Fitting a minibinder to a mixed surface on UreE

The chemical problem at this site was to cover exposed hydrocarbon and aromatic rings while accommodating the charged and polar groups scattered among them. The surface, formed mostly by strands and loops, belongs to the urease accessory protein UreE of Acinetobacter baylyi. All structures and binding effects here were computed, not measured, and may be mistaken.

Target sequence: MKIYTQRLDEIASDQTFETLELTFDTRQKSRFRATLTNGTDIGADLPRTGILRSGSFIATNEGDILRIDAKPEQLMQVTAKTDFELLKAAYHLGNRHVPLMLTPYALYFEPDHVLAEMVEGLGLQVKQVEHAFEPESGAYAQHNHDHRLSPIKSLHHVH

Starting binder, 87 residues: GKEFKEFLKLLEKLLKSKDRIEKGDLMQEAADIMYKHVGSPAFDVKKISKKDRKLLKKLFKELEKKGIPPQYMVPRGNFLEEVMKDQ

In silico complex, binder last:
């Protein structure tokens, strides 16, 4: 079983790679197992430097390269008649501390009937769709959750 | 192919839409086609006619000017980068 241990910022234009589709839950992990489309099992043991975004590359020490693609998954989609309504929805969903994906005309979050009812109560359209999930990084996505004893300098840096 | 032509039609409809809910729905439909068919011959940049590539490149540029960058419908960067290359 090949073990991918490196994160690559970029690859040369002539380098080959295979692709691996992963959901957001797995892309948050630095250690995981997966199966390629051809049935080959692989492992990852990556530096803890954040979420694998769609289009990220990982490599073995032997030079094998995978591109990670976000796998479509069940999400709730929010749409609105005006930008201001959508902005308000993003504010209220953000206050619930759930992962939220922002696009120009829609918001996406993981299925949750309580949140869906809240958004419908604001008068907005909510429906379940399949979509790749790449939620916004928070001001404290990498740092805040592990360390609350230190001054919050890193929060001000993130923005 | 058929799937590629459907994708182009969705992008054209998105450019003309004045309904924000419809825009969100069209973006989702375009993304659905891309997720199902990227990597197939229908979405191989080398197999798409020069005319269709030119049209797609134009549509992506027009959408970006309207505040709809193509990555919201084409989450896999390789296809988008190949389409946007100057040849």
């Amino acid at each position: 079983m090949k073990i991918y241990t490196q994160r690559l910022d970029e690859i040369a234009s002539d380098q080959t790679f295979e692709t691996l589709e992963l959901t957001f839950d797995t892309r948050q992990k630095s250690r995981f197992r997966a199966t390629l489309t051809n049935g080959t099992d692989i492992g990852a043991d990556l530096p803890r430097t954040g979420i694998l975004r769609s289009g990220s590359f990982i490599a073995t020490n032997e030079g094998d390269i995978l591109r990670i693609d976000a796998k479509p998954e069940q999400l709730m989609q929010v749409t609105a008649k005006t930008d201001f309504e959508l902005l308000k929805a993003a504010y209220h969903l953000g206050n619930r501390h759930v992962p939220l994906m922002l696009t120009p005309y829609a918001l996406y979050f993981e299925p949750d009937h309580v949140l869906a009812e809240m958004v419908e109560g604001l008068g907005l359209q909510v429906k379940q769709v399949e979509h790749a999930f790449e939620p916004e990084s928070g001001a404290y996505a990498q740092h805040n959750h592990d360390h609350r004893l230190s001054p919050i300098k890193s929060l001000h840096h993130v923005h | 192919g058929k799937e590629f032509k459907e994708f182009l039609k969705l992008l054209e409809k998105l450019l003309k839409s004045k309904d924000r809910i419809e825009k969100g729905d069209l973006m989702q439909e375009a993304a659905d086609i891309m997720y199902k068919h990227v990597g197939s011959p229908a979405f191989d940049v080398k197999k798409i006619s020069k005319k269709d590539r030119k049209l797609l490149k134009k549509l992506f540029k027009e959408l970006e000017k309207k505040g709809i960058p193509p990555q919201y419908m084409v989450p896999r960067g390789n296809f988008l980068e190949e389409v946007m290359k100057d040849q």

The starting design, which served as the first lead, bound mainly through its second helix in the model. Binder Arg20 and Asp25 formed salt bridges with target Asp83 and Lys127. Binder Lys23, Met27 and Ile68 gathered around target Tyr105, and binder Tyr72 lay against target Thr103 and Pro104.

The first mutant changed Lys66 to Leu, Gly67 to His and Asn78 to Asp. It was probably a poorer predicted binder than the current lead and was set aside. The first two positions only grazed the target, before and after. Asp78 gained a salt bridge with target Arg67 but sat near target Asp69, where repulsion may have offset the gain.

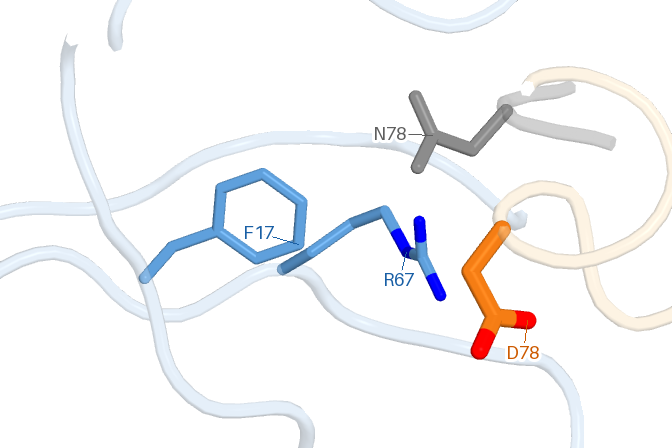
Binder Asn78 to Asp near target Phe17 and Arg67, with the old side chain gray, the new one orange and target residues blue. In every panel, a dashed line is a polar contact in that particular model; the text counts only contacts that most of the models share.

Gln28 to His, Tyr72 to His and Arg76 to Tyr together underperformed badly in silico. His28 still rested on target Val129 and His131 but lacked the glutamine's hydrogen bonds to target Tyr108 and the Glu130 backbone, a possible cost. His72 kept the tyrosine's partners, and Tyr76 added packing on target Asp69.

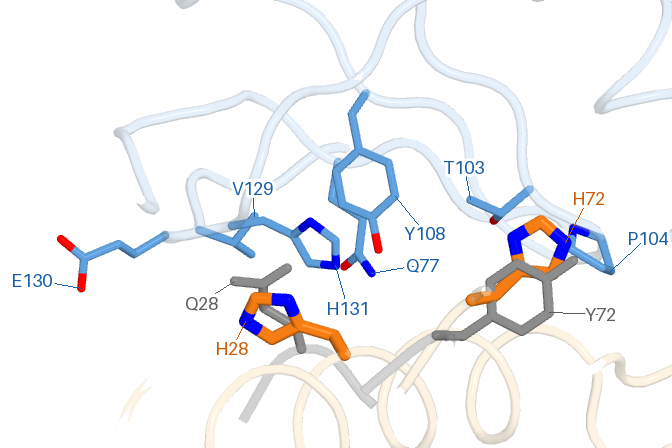
Binder Gln28 to His and Tyr72 to His, with target Thr103, Pro104, Tyr108 and His131.

A mutant carrying Arg20 to Ile, Ile21 to Val and Lys23 to Glu was predicted to bind much worse. It could not be placed reliably, so its contacts were unknown. Isoleucine cannot replace the arginine's salt bridge to target Asp83, and valine offers less surface to target Ala80 and Lys81.

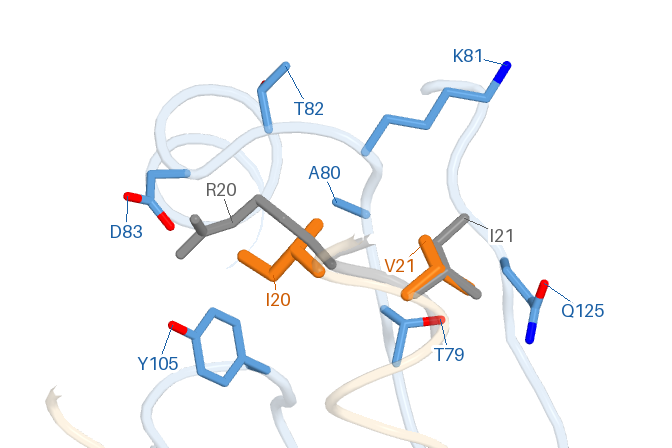
Binder Arg20 to Ile and Ile21 to Val, overlaid on the earlier pose, near target Ala80, Lys81 and Asp83.

Combining Lys23 to Arg with Asp25 to Ala gave a far poorer predicted binder, with no dependable pose. Arginine preserved the charge beside target Tyr105, whereas alanine removed the carboxylate that paired with target Lys127. That seemed the likelier liability, though the two mutations were not separated.

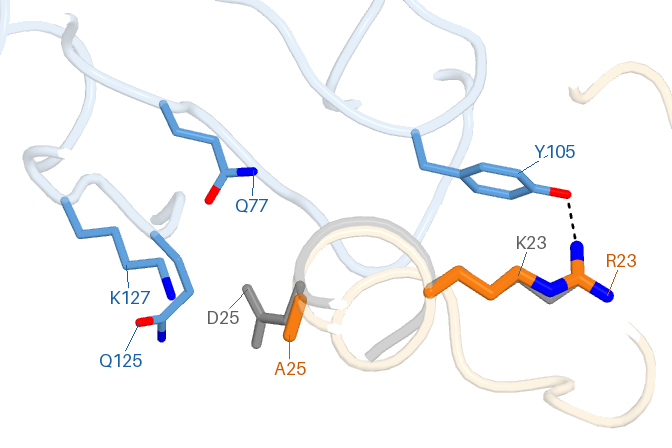
Binder Lys23 to Arg and Asp25 to Ala, with target Tyr105 and Lys127.

With Asp25 to Pro, Gln28 to Ser and Tyr35 to Thr, the design fell far below the current lead in silico. No convincing complex emerged. Proline removed the same carboxylate and may have distorted the helix, while threonine had no ring to lay on target Pro72, His131 and Ala132.

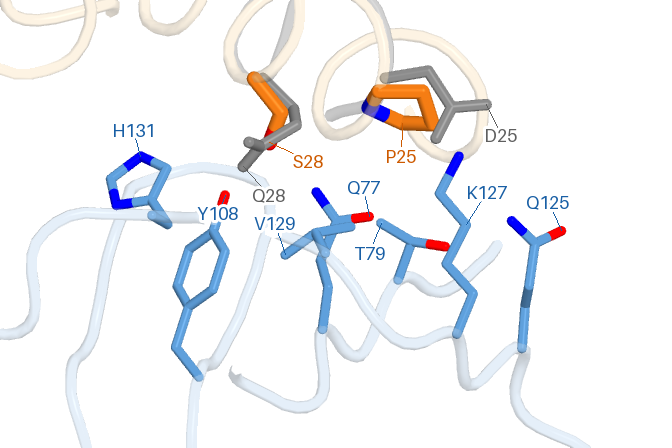
Binder Gln28 to Ser and Asp25 to Pro, overlaid on the earlier pose, near target Tyr108, Lys127 and Val129.

Arg20 to Trp, Lys23 to Tyr and Tyr72 to Val were predicted to bind much worse as a set. The binder's position was again uncertain. Two bulky rings may have crowded target Tyr105, where flexible chains had lain, and nothing at position 20 could now form a salt bridge with target Asp83.

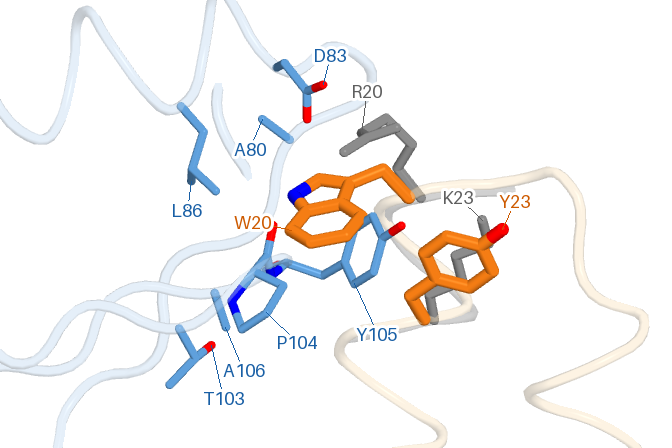
Binder Arg20 to Trp and Lys23 to Tyr, overlaid on the earlier pose, near target Asp83 and Tyr105.

Another mutant joined Lys23 to Glu, Gln28 to Ser and Tyr35 to Asn. It underperformed by a wide margin in silico and yielded no trustworthy pose. All three side chains became shorter, which plausibly thinned the packing from target Tyr105 across to Ala132. The starting design remained the current lead.

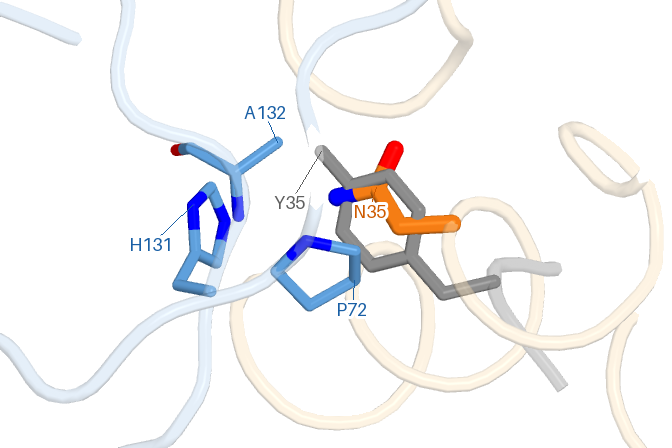
Binder Tyr35 to Asn, with target Pro72, His131 and Ala132.

The mutant with Lys23 to Met and Ala31 to Ser outperformed the current lead in silico and replaced it. Met23 gave up the lysine's hydrogen bond to target Tyr105 but still packed against it. An uncharged, flexible chain may suit that ring better, although Ser31, which like the alanine only brushed target His131, could have contributed. Binder Ile21 gained contact with target Gln125, while binder Arg20 kept its salt bridge but lost some packing.

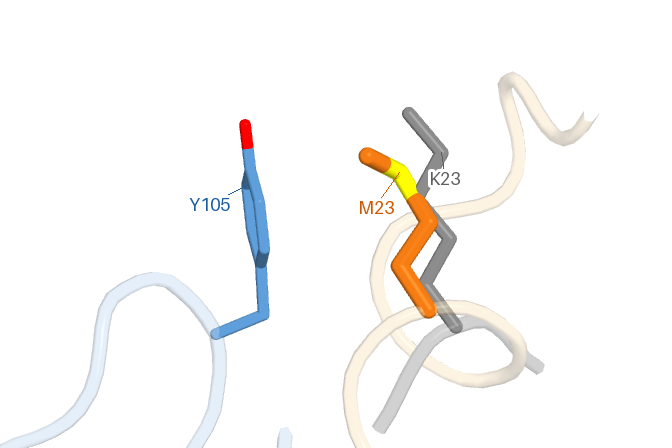
Binder Lys23 to Met beside target Tyr105.

On this new background, Gln28 to Asn with Tyr72 to Val made a much poorer predicted binder. The glutamine had been hydrogen bonding to target Gln77 and Tyr108 and packing on Val129 and His131. Asparagine, one methylene shorter, scarcely reached any of them, suggesting that length mattered here. Val72 retained contact with target Thr103 and Pro104.

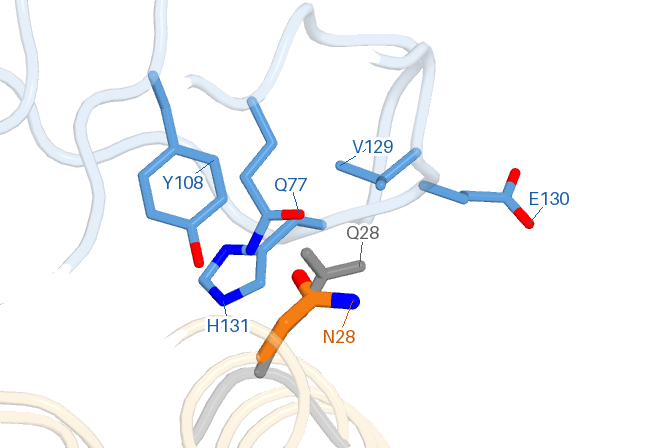
Binder Gln28 to Asn, with target Gln77, Tyr108, Val129 and His131.

Ile21 to Glu plus Tyr72 to Phe was predicted to bind worse than the current lead. Glu21 still lay along target Thr79, Ala80 and Lys81, but lost Gln125 and formed no salt bridge with the lysine. Phe72 packed where the tyrosine had. A charge at a packing position or the missing hydroxyl could each have been responsible.

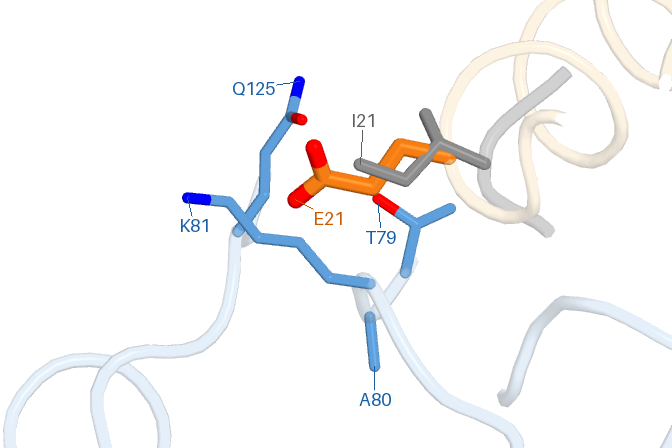
Binder Ile21 to Glu, with target Thr79, Ala80, Lys81 and Gln125.

Introducing Arg20 to Leu, Ile68 to Phe and Arg76 to Glu produced a far poorer predicted binder that could not be positioned with confidence. Leucine might mimic the arginine's packing on target Lys81 and Tyr105, but not its attraction to Asp83. The larger ring at binder position 68 was another possible cause.

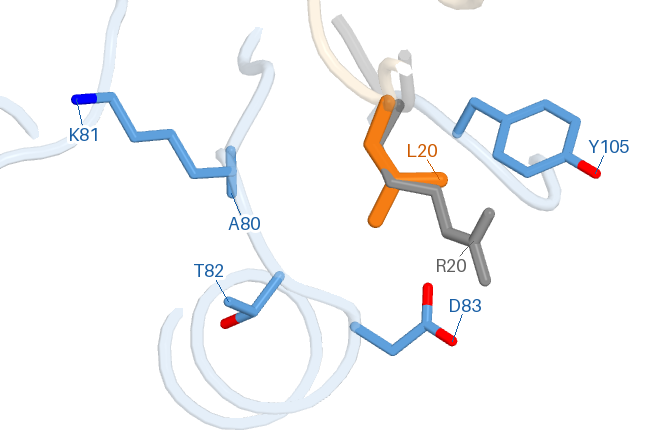
Binder Arg20 to Leu, with target Lys81, Asp83 and Tyr105.

Tyr35 to Val and Pro75 to Ala jointly underperformed in silico. In the current lead, the tyrosine packed on target Ala132 and hydrogen bonded to Glu134. Valine instead touched target Pro72, and the pose shifted, perhaps for want of the ring's reach. Binder position 75 stayed at the margin of the interface.

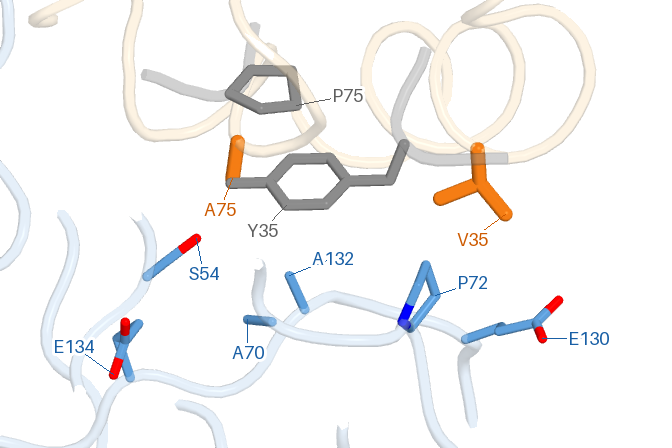
Binder Tyr35 to Val and Pro75 to Ala, with target Ser54, Pro72, Ala132 and Glu134.

Predicted binding was much worse after Tyr72 to Asp and Arg76 to Asn. Asp72 held on to target Thr103 but lost Pro104, whose nonpolar ring is an unlikely partner for a small carboxylate. Binder Met27 also left that proline. Position 76 made only glancing contact with either side chain.

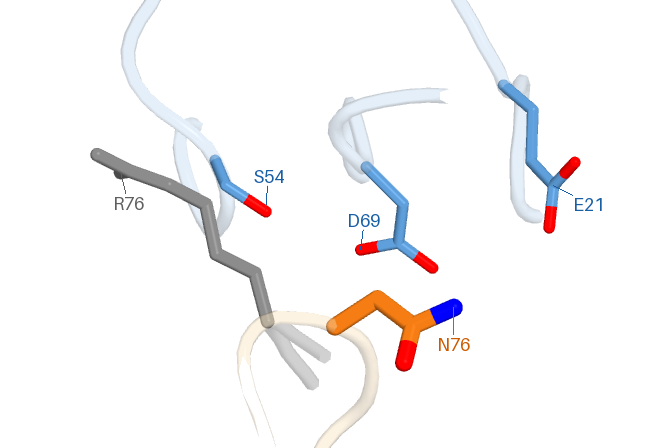
Binder Arg76 to Asn, with the old binder overlaid on the new pose, near target Glu21, Ser54 and Asp69.

The pairing of Ile21 to Leu and Met23 to Glu was a far poorer predicted binder. Leu21 kept most of the isoleucine's contacts, but Glu23 made no stable contact at all. The pose moved, and binder Arg20 and Ile68 also came off target Tyr105. A negative charge beside this ring appeared to disrupt the whole cluster.

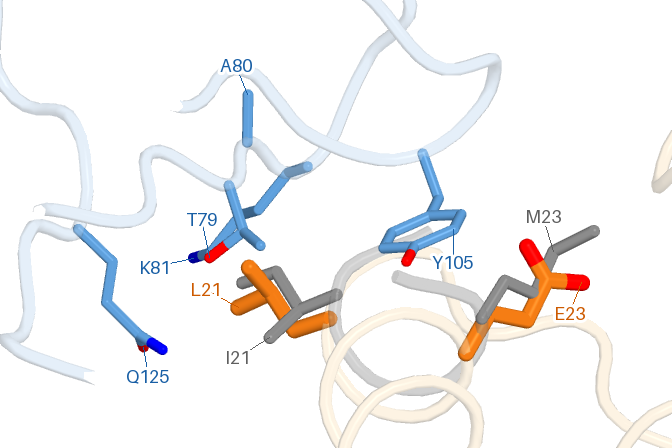
Binder Ile21 to Leu and Met23 to Glu, with target Thr79, Ala80, Lys81 and Tyr105.

A mutant bearing Gly39 to Ala and Ile68 to Phe underperformed heavily in silico. Ala39 lost the glycine's faint contact with target Arg67. Phe68 still packed on target Tyr105, but the binder shifted, losing contacts with target Thr79, Pro104 and Tyr108. Added bulk or a less flexible loop could explain the move.

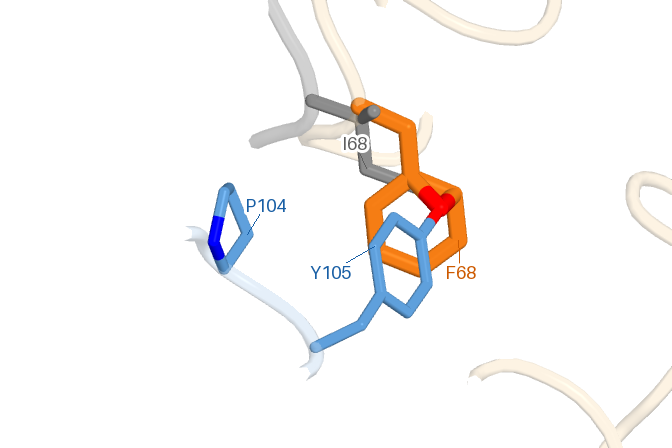
Binder Ile68 to Phe, with target Pro104 and Tyr105.

Arg20 to Asp with Gln28 to Lys was predicted to bind far worse, and no reliable pose was found. In the lead's arrangement, Asp20 would face target Asp83, turning attraction into repulsion. That alone might account for the result, so little could be concluded about Lys28. The Met23, Ser31 design was still the current lead.

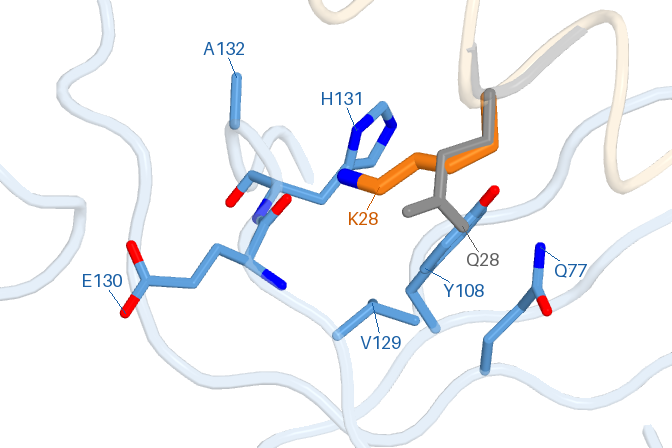
Binder Gln28 to Lys, overlaid on the earlier pose, near target Gln77, Tyr108, Val129 and His131.

Gln28 to Arg, Asp32 to Asn and Arg76 to Pro gave a better predicted binder, which became the current lead. Arg28 kept the packing on target Val129 and His131, but lost the glutamine's hydrogen bonds and came near the like charge of target Lys127. Position 32 exchanged a hydrogen bond with target His131 for one with the Glu130 backbone, and Pro76 only skimmed target Ser54. The contacts did not clearly explain the gain, and no single mutation could be credited.

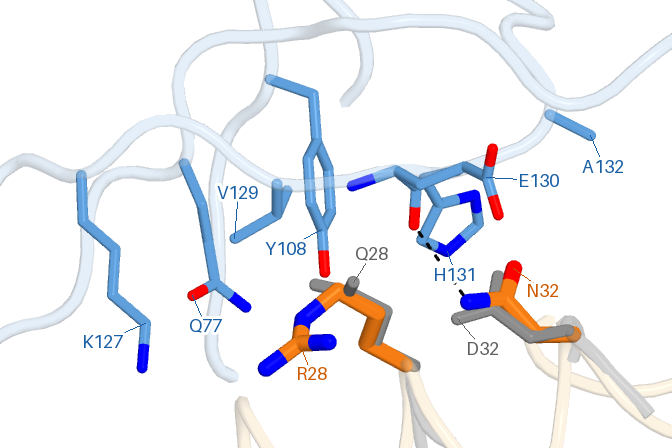
Binder Gln28 to Arg and Asp32 to Asn, with target Lys127, Val129, Glu130 and His131.

This was the best design overall, predicted with a confident interface to bind far better than the start. It carried Met23, Arg28, Ser31, Asn32 and Pro76.

Final sequence: GKEFKEFLKLLEKLLKSKDRIEMGDLMREASNIMYKHVGSPAFDVKKISKKDRKLLKKLFKELEKKGIPPQYMVPPGNFLEEVMKDQ

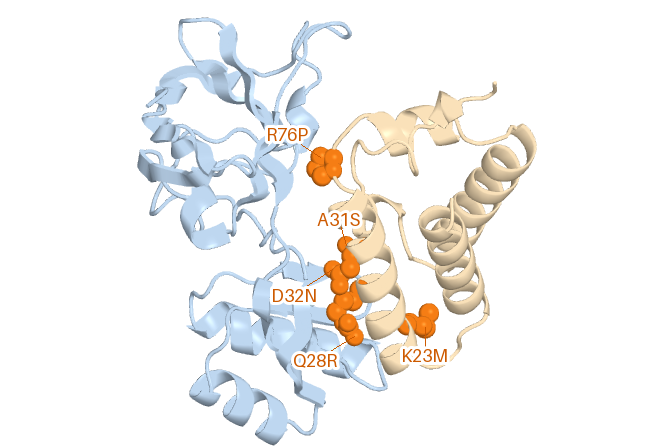
The final complex, with the target pale blue, the binder pale orange and side chains that differ from the start as orange spheres.

The predictions favored a binder with arginine at 20 and aspartate at 25, paired with target Asp83 and Lys127. They favored nonpolar packing around target Pro104 and Tyr105, supplied by binder Met23, Met27, Ile68 and Tyr72, and isoleucine at 21 against target Thr79 and Ala80. Further along the helix, they preferred a long side chain at 28 over target Val129 and His131, asparagine at 32 by the target Glu130 backbone, and tyrosine at 35 against target Ala132. They disfavored losing either salt bridge, acidic residues at binder positions 20, 21, 23 or 72, shorter side chains at 28 or 35, and phenylalanine at 68. Because every mutant combined mutations, each of these preferences remained an inference.